# Designing a minibinder for a PTS EIIB domain

The target is a PTS EIIB type-3 domain-containing protein from Bacillota.

Target sequence: MIKILLCCGGGFSSSFVAERMKKEIQNLGMEDDVMIEFSPFSIAKNRFLEFDIVVCCPHLNIYVKQLVEKEDIPIPIYVLPPRMYGNMEIKEIYQDACDLIQMFQETHQNPVHFPHEDNVLRITRQCAYRHQ

Starting binder sequence: NKILLAYFMLLDFLQMETAEELEEQKDYFLDMVDDVLEEESEEVRRRIRRIFRRIIRRVIRRRRQ

Computed backbone of the complex, before any changes:
Amino acid sequence: MIKILLCCGGGFSSSFVAERMKKEIQNLGMEDDVMIEFSPFSIAKNRFLEFDIVVCCPHLNIYVKQLVEKEDIPIPIYVLPPRMYGNMEIKEIYQDACDLIQMFQETHQNPVHFPHEDNVLRITRQCAYRHQ
Amino acid sequence: NKILLAYFMLLDFLQMETAEELEEQKDYFLDMVDDVLEEESEEVRRRIRRIFRRIIRRVIRRRRQ
Repeated sequence: MIKILLCCGGGFSSSFVAERMKKEIQNLGMEDDVMIEFSPFSIAKNRFLEFDIVVCCPHLNIYVKQLVEKEDIPIPIYVLPPRMYGNMEIKEIYQDACDLIQMFQETHQNPVHFPHEDNVLRITRQCAYRHQ
Repeated sequence: NKILLAYFMLLDFLQMETAEELEEQKDYFLDMVDDVLEEESEEVRRRIRRIFRRIIRRVIRRRRQ
């Protein structure tokens, strides 16, 4: 089971998205594969070790970069492409999370991103990277 | 439903503490909202961008006092 911590600034958008994705986990029968919780980004690092990956809303990109420049973060942080964030499809996010957890074990680089996806605004895909 | 998500994104964005942070990031934020709303008509996206820009400018002005 993969444990995802979903983050936004004050938690307004991530709590909305997380509730939608929790319902989708139930509807798809994915309770044994993935769990999701939300936290405001400002307090999220207190909980990082409870989770396998942090998934951040795209408008936090600069704050994620600032965090990983100042601190050594022991789990991957993934800034979600805007169109995937808008779609709120847990199945696609889960597949990206699986791949990025493995990639983090090999590179130890944060934030994690797929090849050629350094700039979040240039990412137009709506589905998991493996489906490209 | 994605318009509601965009509104929540705006509320998160407006929680930045300083006018300088808001000013620096506002265009990036607005571009991101536009991508989230890609399924909406161009007219809807344009109207949302205009409304959000106006709100952000008003908050920046208020915090600079």

All structures and binding outcomes here come from computed models of the complex, not from measurements.

## The first helix and the target's glycine-rich loop

Trial 1. The binder's F8 rests against target F12, S13 and F16. What does the mutation F8D do?

Result: Computed binding is about level, and the starting design remains the parent sequence, the best so far. D8 hydrogen-bonds to target S13 and the backbone of F12 and S13, while binder positions 4, 5 and 8 lose target F16. The polar gains may offset the lost packing.

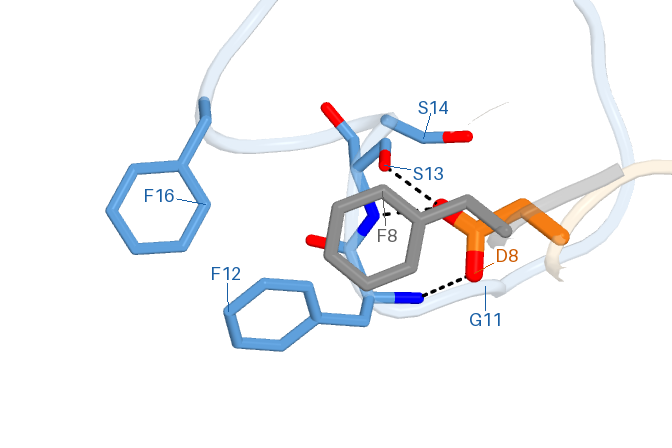
F8D beside target G11, F12, S13 and F16, with the old side chain gray, the new one orange and target residues blue. Only one of the repeated predictions is pictured each time, with dashes for its possible hydrogen bonds; the text follows the consensus of the predictions, so the two can differ.

Trial 2. Binder D12 hydrogen-bonds to the backbone of target G11, F12 and S13, and to the S13 side chain. How does D12T fare?

Result: It is predicted to be severely damaging and is dropped. The variant cannot be placed reliably on the target. A carboxylate suits a loop lined with backbone NH groups, and short, neutral threonine probably cannot stand in for it.

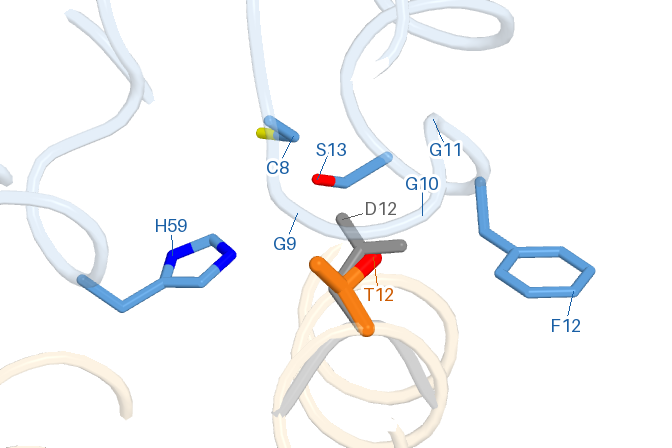
D12T, overlaid on the parent's pose, with target C8 through S13 and H59.

Trial 3. Binder L4 lies against target F16. What follows from L4Q?

Result: The mutation is predicted to be tolerated, without gain, so L4 stays. Q4 still meets F16, suggesting that this contact does not require a fully hydrophobic side chain.

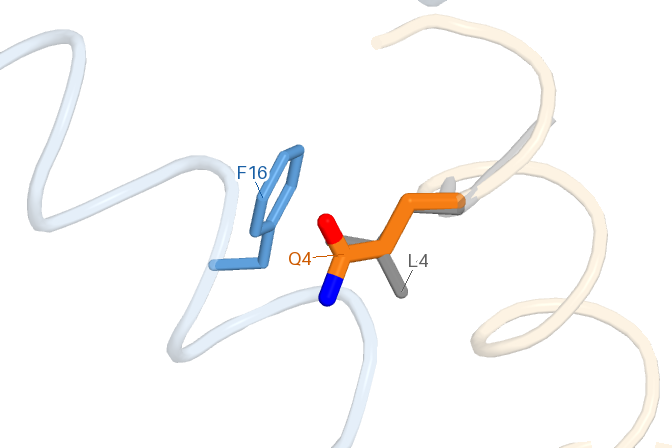
L4Q next to target F16.

Trial 4. Binder N1 grazes target F16 and R20, while L5 sits among target F16, Y85 and M88. What happens with N1Q and L5A together?

Result: Computed binding goes down, and neither is kept. The model gives no dependable binding arrangement. Losing leucine's hydrophobic bulk is the likelier cause, although the pair does not separate the two effects.

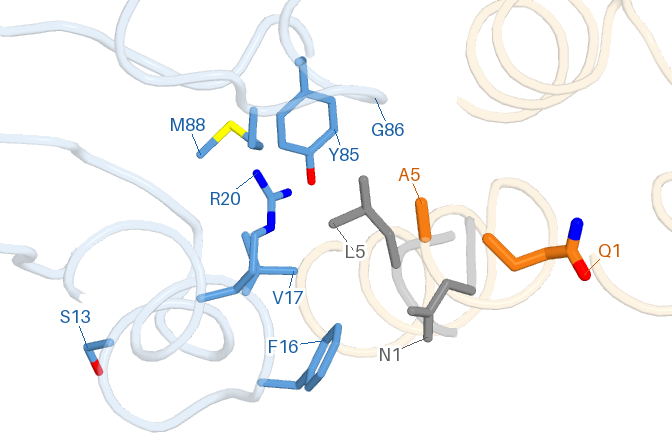
L5A and N1Q with target F16, R20, Y85 and M88.

## The second helix and target P58 and P82

Trial 5. Binder M32 contacts target P58, H59 and P82, and E39, in the following loop, only brushes target N87. What is the effect of M32W with E39D?

Result: The pair is computed to be favorable and enters the parent sequence. W32 keeps methionine's partners, adds target C57 and Y85, and hydrogen-bonds to the P82 backbone. D39 makes no lasting contact, and binder L5 and M9 lose target Y85. The broad indole ring may explain the gain, but E39D could contribute.

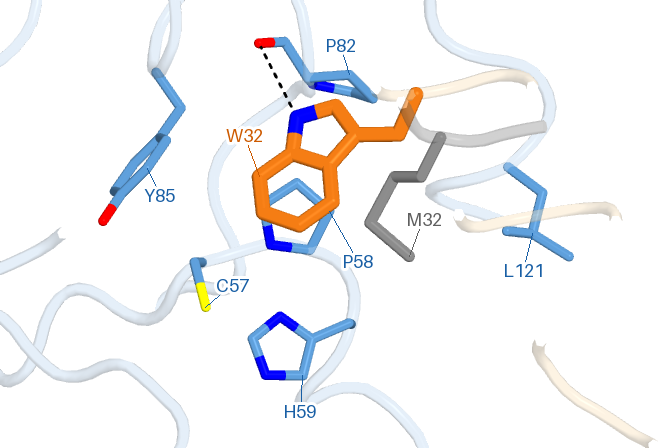
M32W among target C57, P58, H59, P82 and Y85.

Trial 6. Binder W32 now spans target C57, P58, H59, P82 and Y85. How does W32V compare?

Result: Valine is superior by the score and is carried forward. It touches only target P58 and P82, but binder L5 regains target Y85, M9 meets target H59, and K2 returns to target G86. A compact hydrophobic residue may cover the prolines while leaving the first helix room to settle.

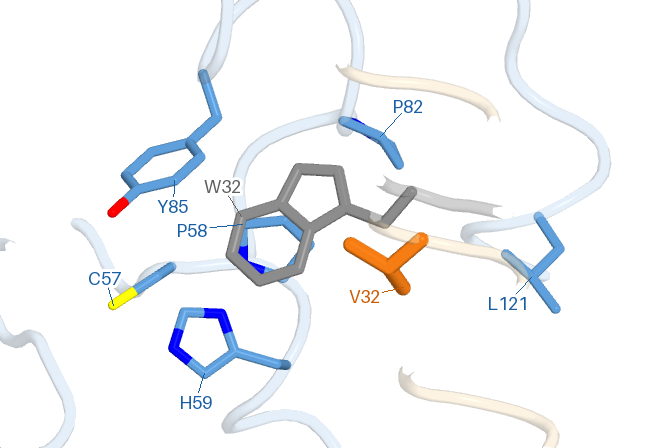
W32V with target P58, H59, P82 and Y85.

## The target surface around Y85 and R83

Trial 7. Binder F8 touches target F12, S13 and F16, and M9 lies on target H59 and Y85. What do F8L and M9E do?

Result: The variant is a poorer predicted binder and is set aside. L8 keeps the same partners, and E9 forms hydrogen bonds with target S13, H59 and Y85. Those bonds may not repay the cost of taking a charged group out of water.

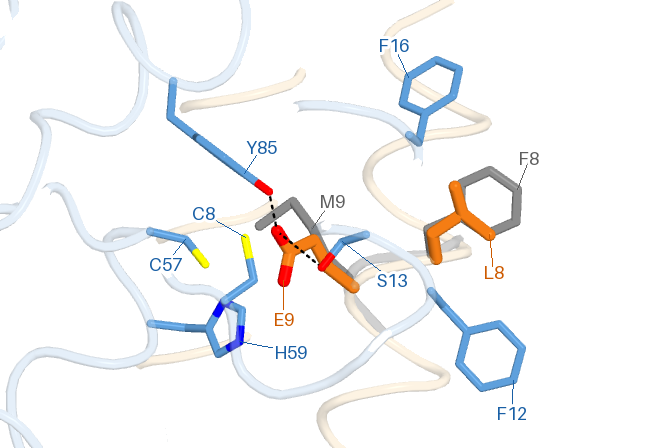
M9E and F8L facing target F12, S13, F16, H59 and Y85.

Trial 8. Binder L5 nestles against target F16 and Y85, while E21, in the second helix, hydrogen-bonds to target Y63. What comes of L5K with E21A?

Result: Computed binding goes down sharply, so the parent sequence stands. No trustworthy placement emerges. Lysine's charge is plausibly a poor match for the aromatic patch, though alanine also cannot make glutamate's hydrogen bond.

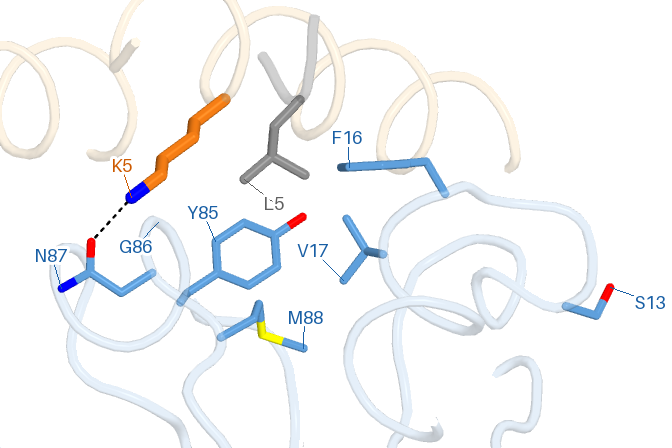
L5K near target F16, V17, Y85 and M88.

Trial 9. Binder V36 leans on target P82. How does V36S perform?

Result: It is computed to be unfavorable, and valine stays. S36 hydrogen-bonds to the P82 backbone but gives up the packing. Nonpolar contact with the proline seems to be worth more than this bond.

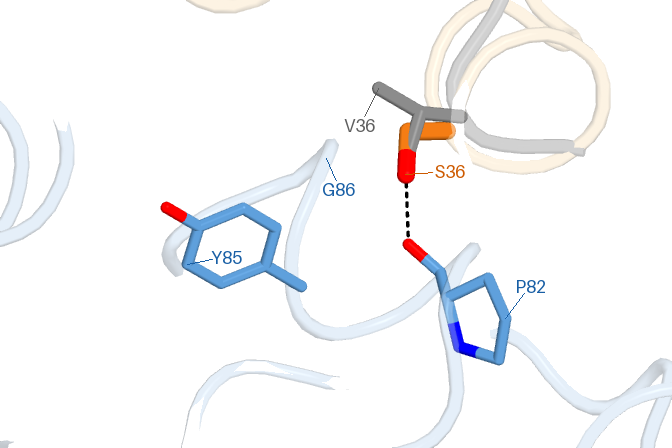
V36S beside target P82, Y85 and G86.

Trial 10. With binder L5 on target F16 and Y85, and E21 bonded to target Y63, what do L5A and E21V bring?

Result: The pair is inferior by the score and is discarded. A5 hardly reaches target Y85 and M88, V21 only skims Y63, and binder D12 loses hydrogen bonds to the backbone of target G10 and F12. Every replacement of L5 so far points to a need for hydrophobic bulk, though each comes with another mutation.

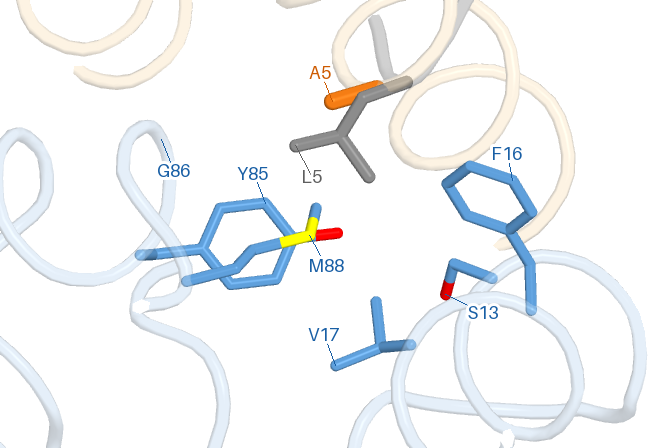
L5A with target F16, Y85 and M88.

Trial 11. Binder K2 touches target G86 and hydrogen-bonds to N87, while V32 covers target P58 and P82. What happens with K2R and V32M?

Result: Together they are predicted to be strongly damaging, and both are dropped. R2 keeps lysine's contacts, M32 adds target H59, and binder D35 loses its packing against target R83. These modest shifts do not explain so large a fall.

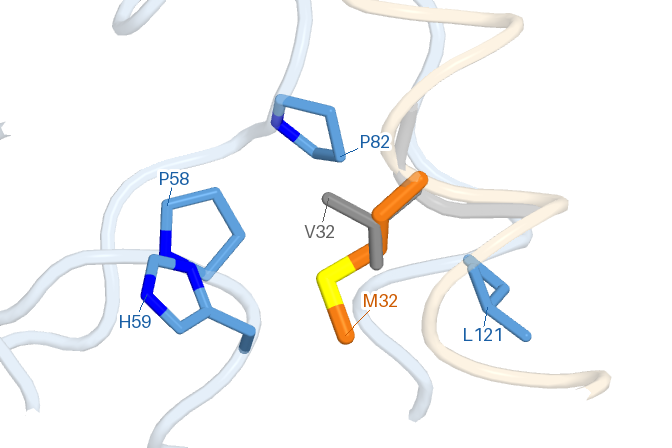
V32M among target P58, H59, P82 and L121.

Trial 12. Binder loop residue E38 forms a salt bridge with target R83 and a hydrogen bond with Q126. What does E38P change?

Result: Computed binding goes down, and E38 is retained. P38 still touches R83 but makes neither polar interaction, and binder D35 also loses its salt bridge to R83. The missing charge and proline's rigid backbone could both matter.

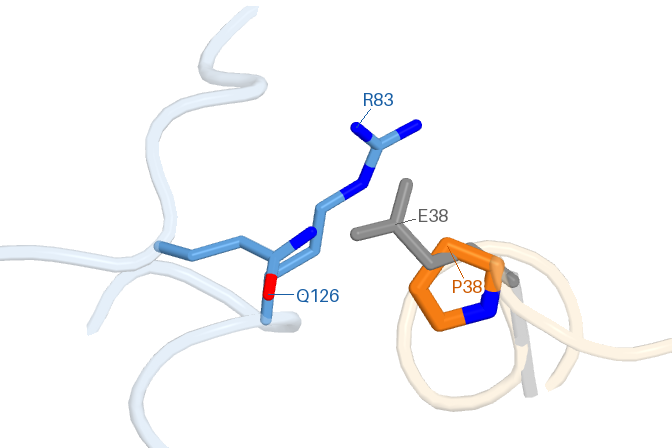
E38P with target R83 and Q126.

## The target's loops and the helix bearing Y63

Trial 13. Binder F8 contacts target F12, S13 and F16. Binder Y28 lies against target H59, N61 and L121 and hydrogen-bonds to the P58 backbone. How do F8L and Y28S fare?

Result: They are predicted to be tolerated, leaving the parent sequence unchanged. L8 keeps phenylalanine's partners, S28 retains only a faint contact with L121, and binder L5 gains target S13 and M88. Either the tyrosine matters less than its contacts suggest, or gains elsewhere compensate. The outcome also points toward M9E as the liability in trial 7.

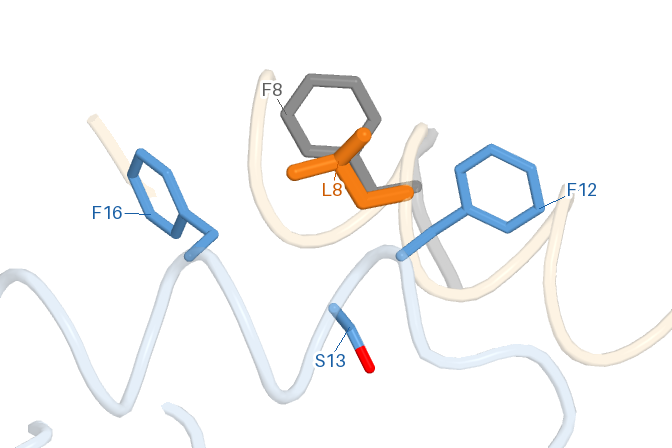
F8L against target F12, S13 and F16.

Trial 14. Binder E38 pairs with target R83 and reaches Q126. What is the effect of E38D?

Result: Computed binding holds about steady, and glutamate stays. The shorter D38 keeps the salt bridge but loses the Q126 hydrogen bond, which therefore appears dispensable.

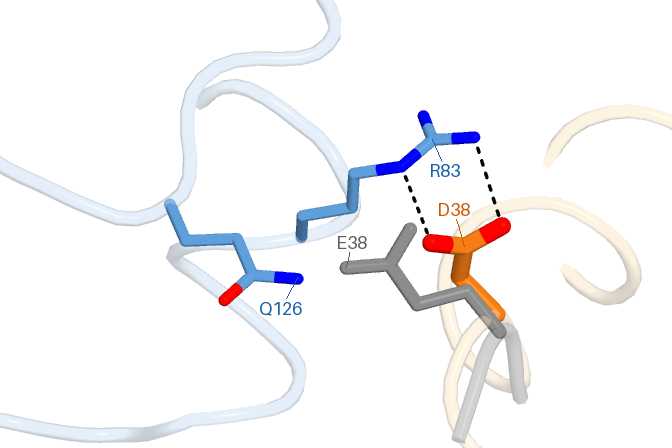
E38D beside target R83 and Q126.

Trial 15. Binder F8 sits on target F12, S13 and F16, while D35 touches target P82 and forms a salt bridge with R83. What do F8D and D35A do together?

Result: The combination is predicted to be advantageous and joins the parent sequence. D8 takes over hydrogen bonding to the backbone of target F12 and S13 from binder D12, which now bonds to target H59 and the G9 backbone. A35 keeps only P82.

F8D alone makes little difference in trial 1, so the gain may come from D35A or depend on the newer parent sequence. Alanine favors helices and suits a proline neighbor, and binder E38 remains to pair with R83.

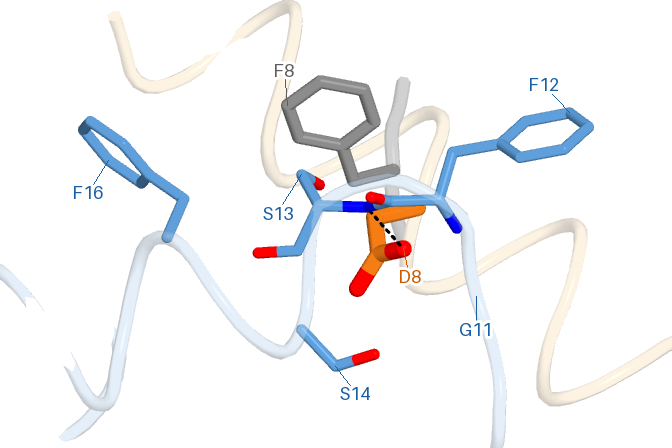
F8D at target G11, F12, S13 and F16.

Trial 16. In this parent sequence, binder E21 makes only glancing contact with target Y63 and Q66. How does E21L compare?

Result: Computed binding goes up, and L21 is adopted. Leucine settles against Y63, and the backbone of binder E17 gains a hydrogen bond to the same tyrosine. Leucine probably offers the ring more nonpolar surface than glutamate does, with a reach that valine lacks in trial 10.

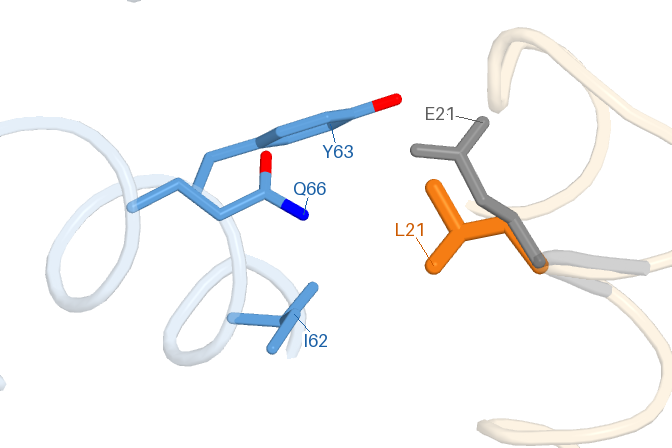
E21L near target I62, Y63 and Q66.

## The rim around target N87

Trial 17. Binder K2 engages target G86 and N87, and Q25 rests on target I62. What follows from K2R with Q25R?

Result: The variant is a much poorer predicted binder and is not kept. R2 adds a hydrogen bond to the G86 backbone and R25 still touches I62, but binder E17 and L21 both lose target Y63. R25 may disturb that neighboring patch. K2R also features in the steep fall of trial 11, so either mutation could be responsible.

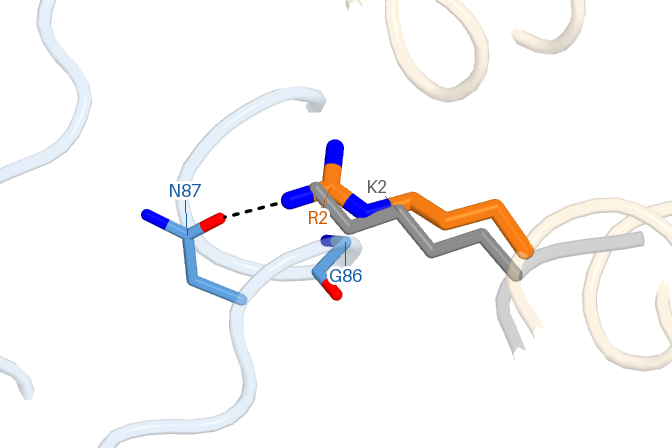
K2R with target G86 and N87.

Trial 18. Binder L11 has no consistent target partner, while E38 interacts with target R83 and Q126. What do L11K and E38Y do?

Result: The variant is about equal by the score, so the parent sequence stands. K11 also finds no regular partner. Y38 lies against R83 and Q126 and hydrogen-bonds to target N87 and Q126, perhaps making up for the lost salt bridge and for binder E17 losing its bond to target Y63.

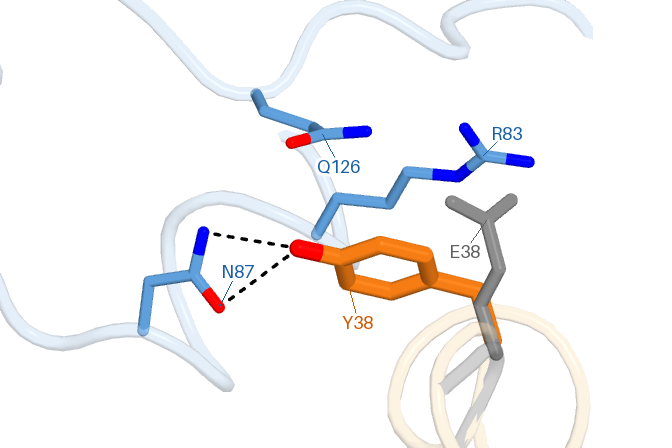
E38Y among target R83, N87 and Q126.

## What this target wants from a binder

The best design comes from trial 16 and carries F8D, E21L, M32V, D35A and E39D relative to the start. It is a far better predicted binder than the starting design, with a confidently modelled interface.

Final sequence: NKILLAYDMLLDFLQMETAELLEEQKDYFLDVVDAVLEDESEEVRRRIRRIFRRIIRRVIRRRRQ

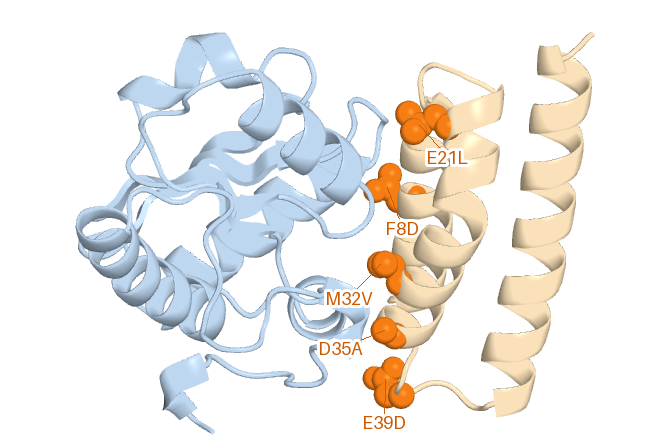
The whole final complex, with the target pale blue, the binder pale orange and side chains that differ from the start as orange spheres.

On the binder's first helix, the predictions favor aspartate facing the backbone of target G9 through S13. D12 has the clearest support, and D8 is favorable in combination with A35. They also favor hydrophobic L5 and M9 near target Y85, although that evidence comes from paired mutations.

On the second helix, the predictions favor nonpolar side chains sized to their sites: L21 on target Y63, compact V32 on target P58 and P82, and A35 and V36 beside P82. In the following loop, binder position 38 accepts either acid opposite target R83, and apparently tyrosine too. Binder positions 4, 11 and 28 look more permissive.

The changes to avoid in the binder are threonine at 12, serine at 36 and proline at 38, and probably alanine or lysine at 5, glutamate at 9, and arginine at 2 or 25. Extra hydrogen bonds alone are a poor guide to predicted binding, especially when they cost a well-fitted hydrophobic side chain.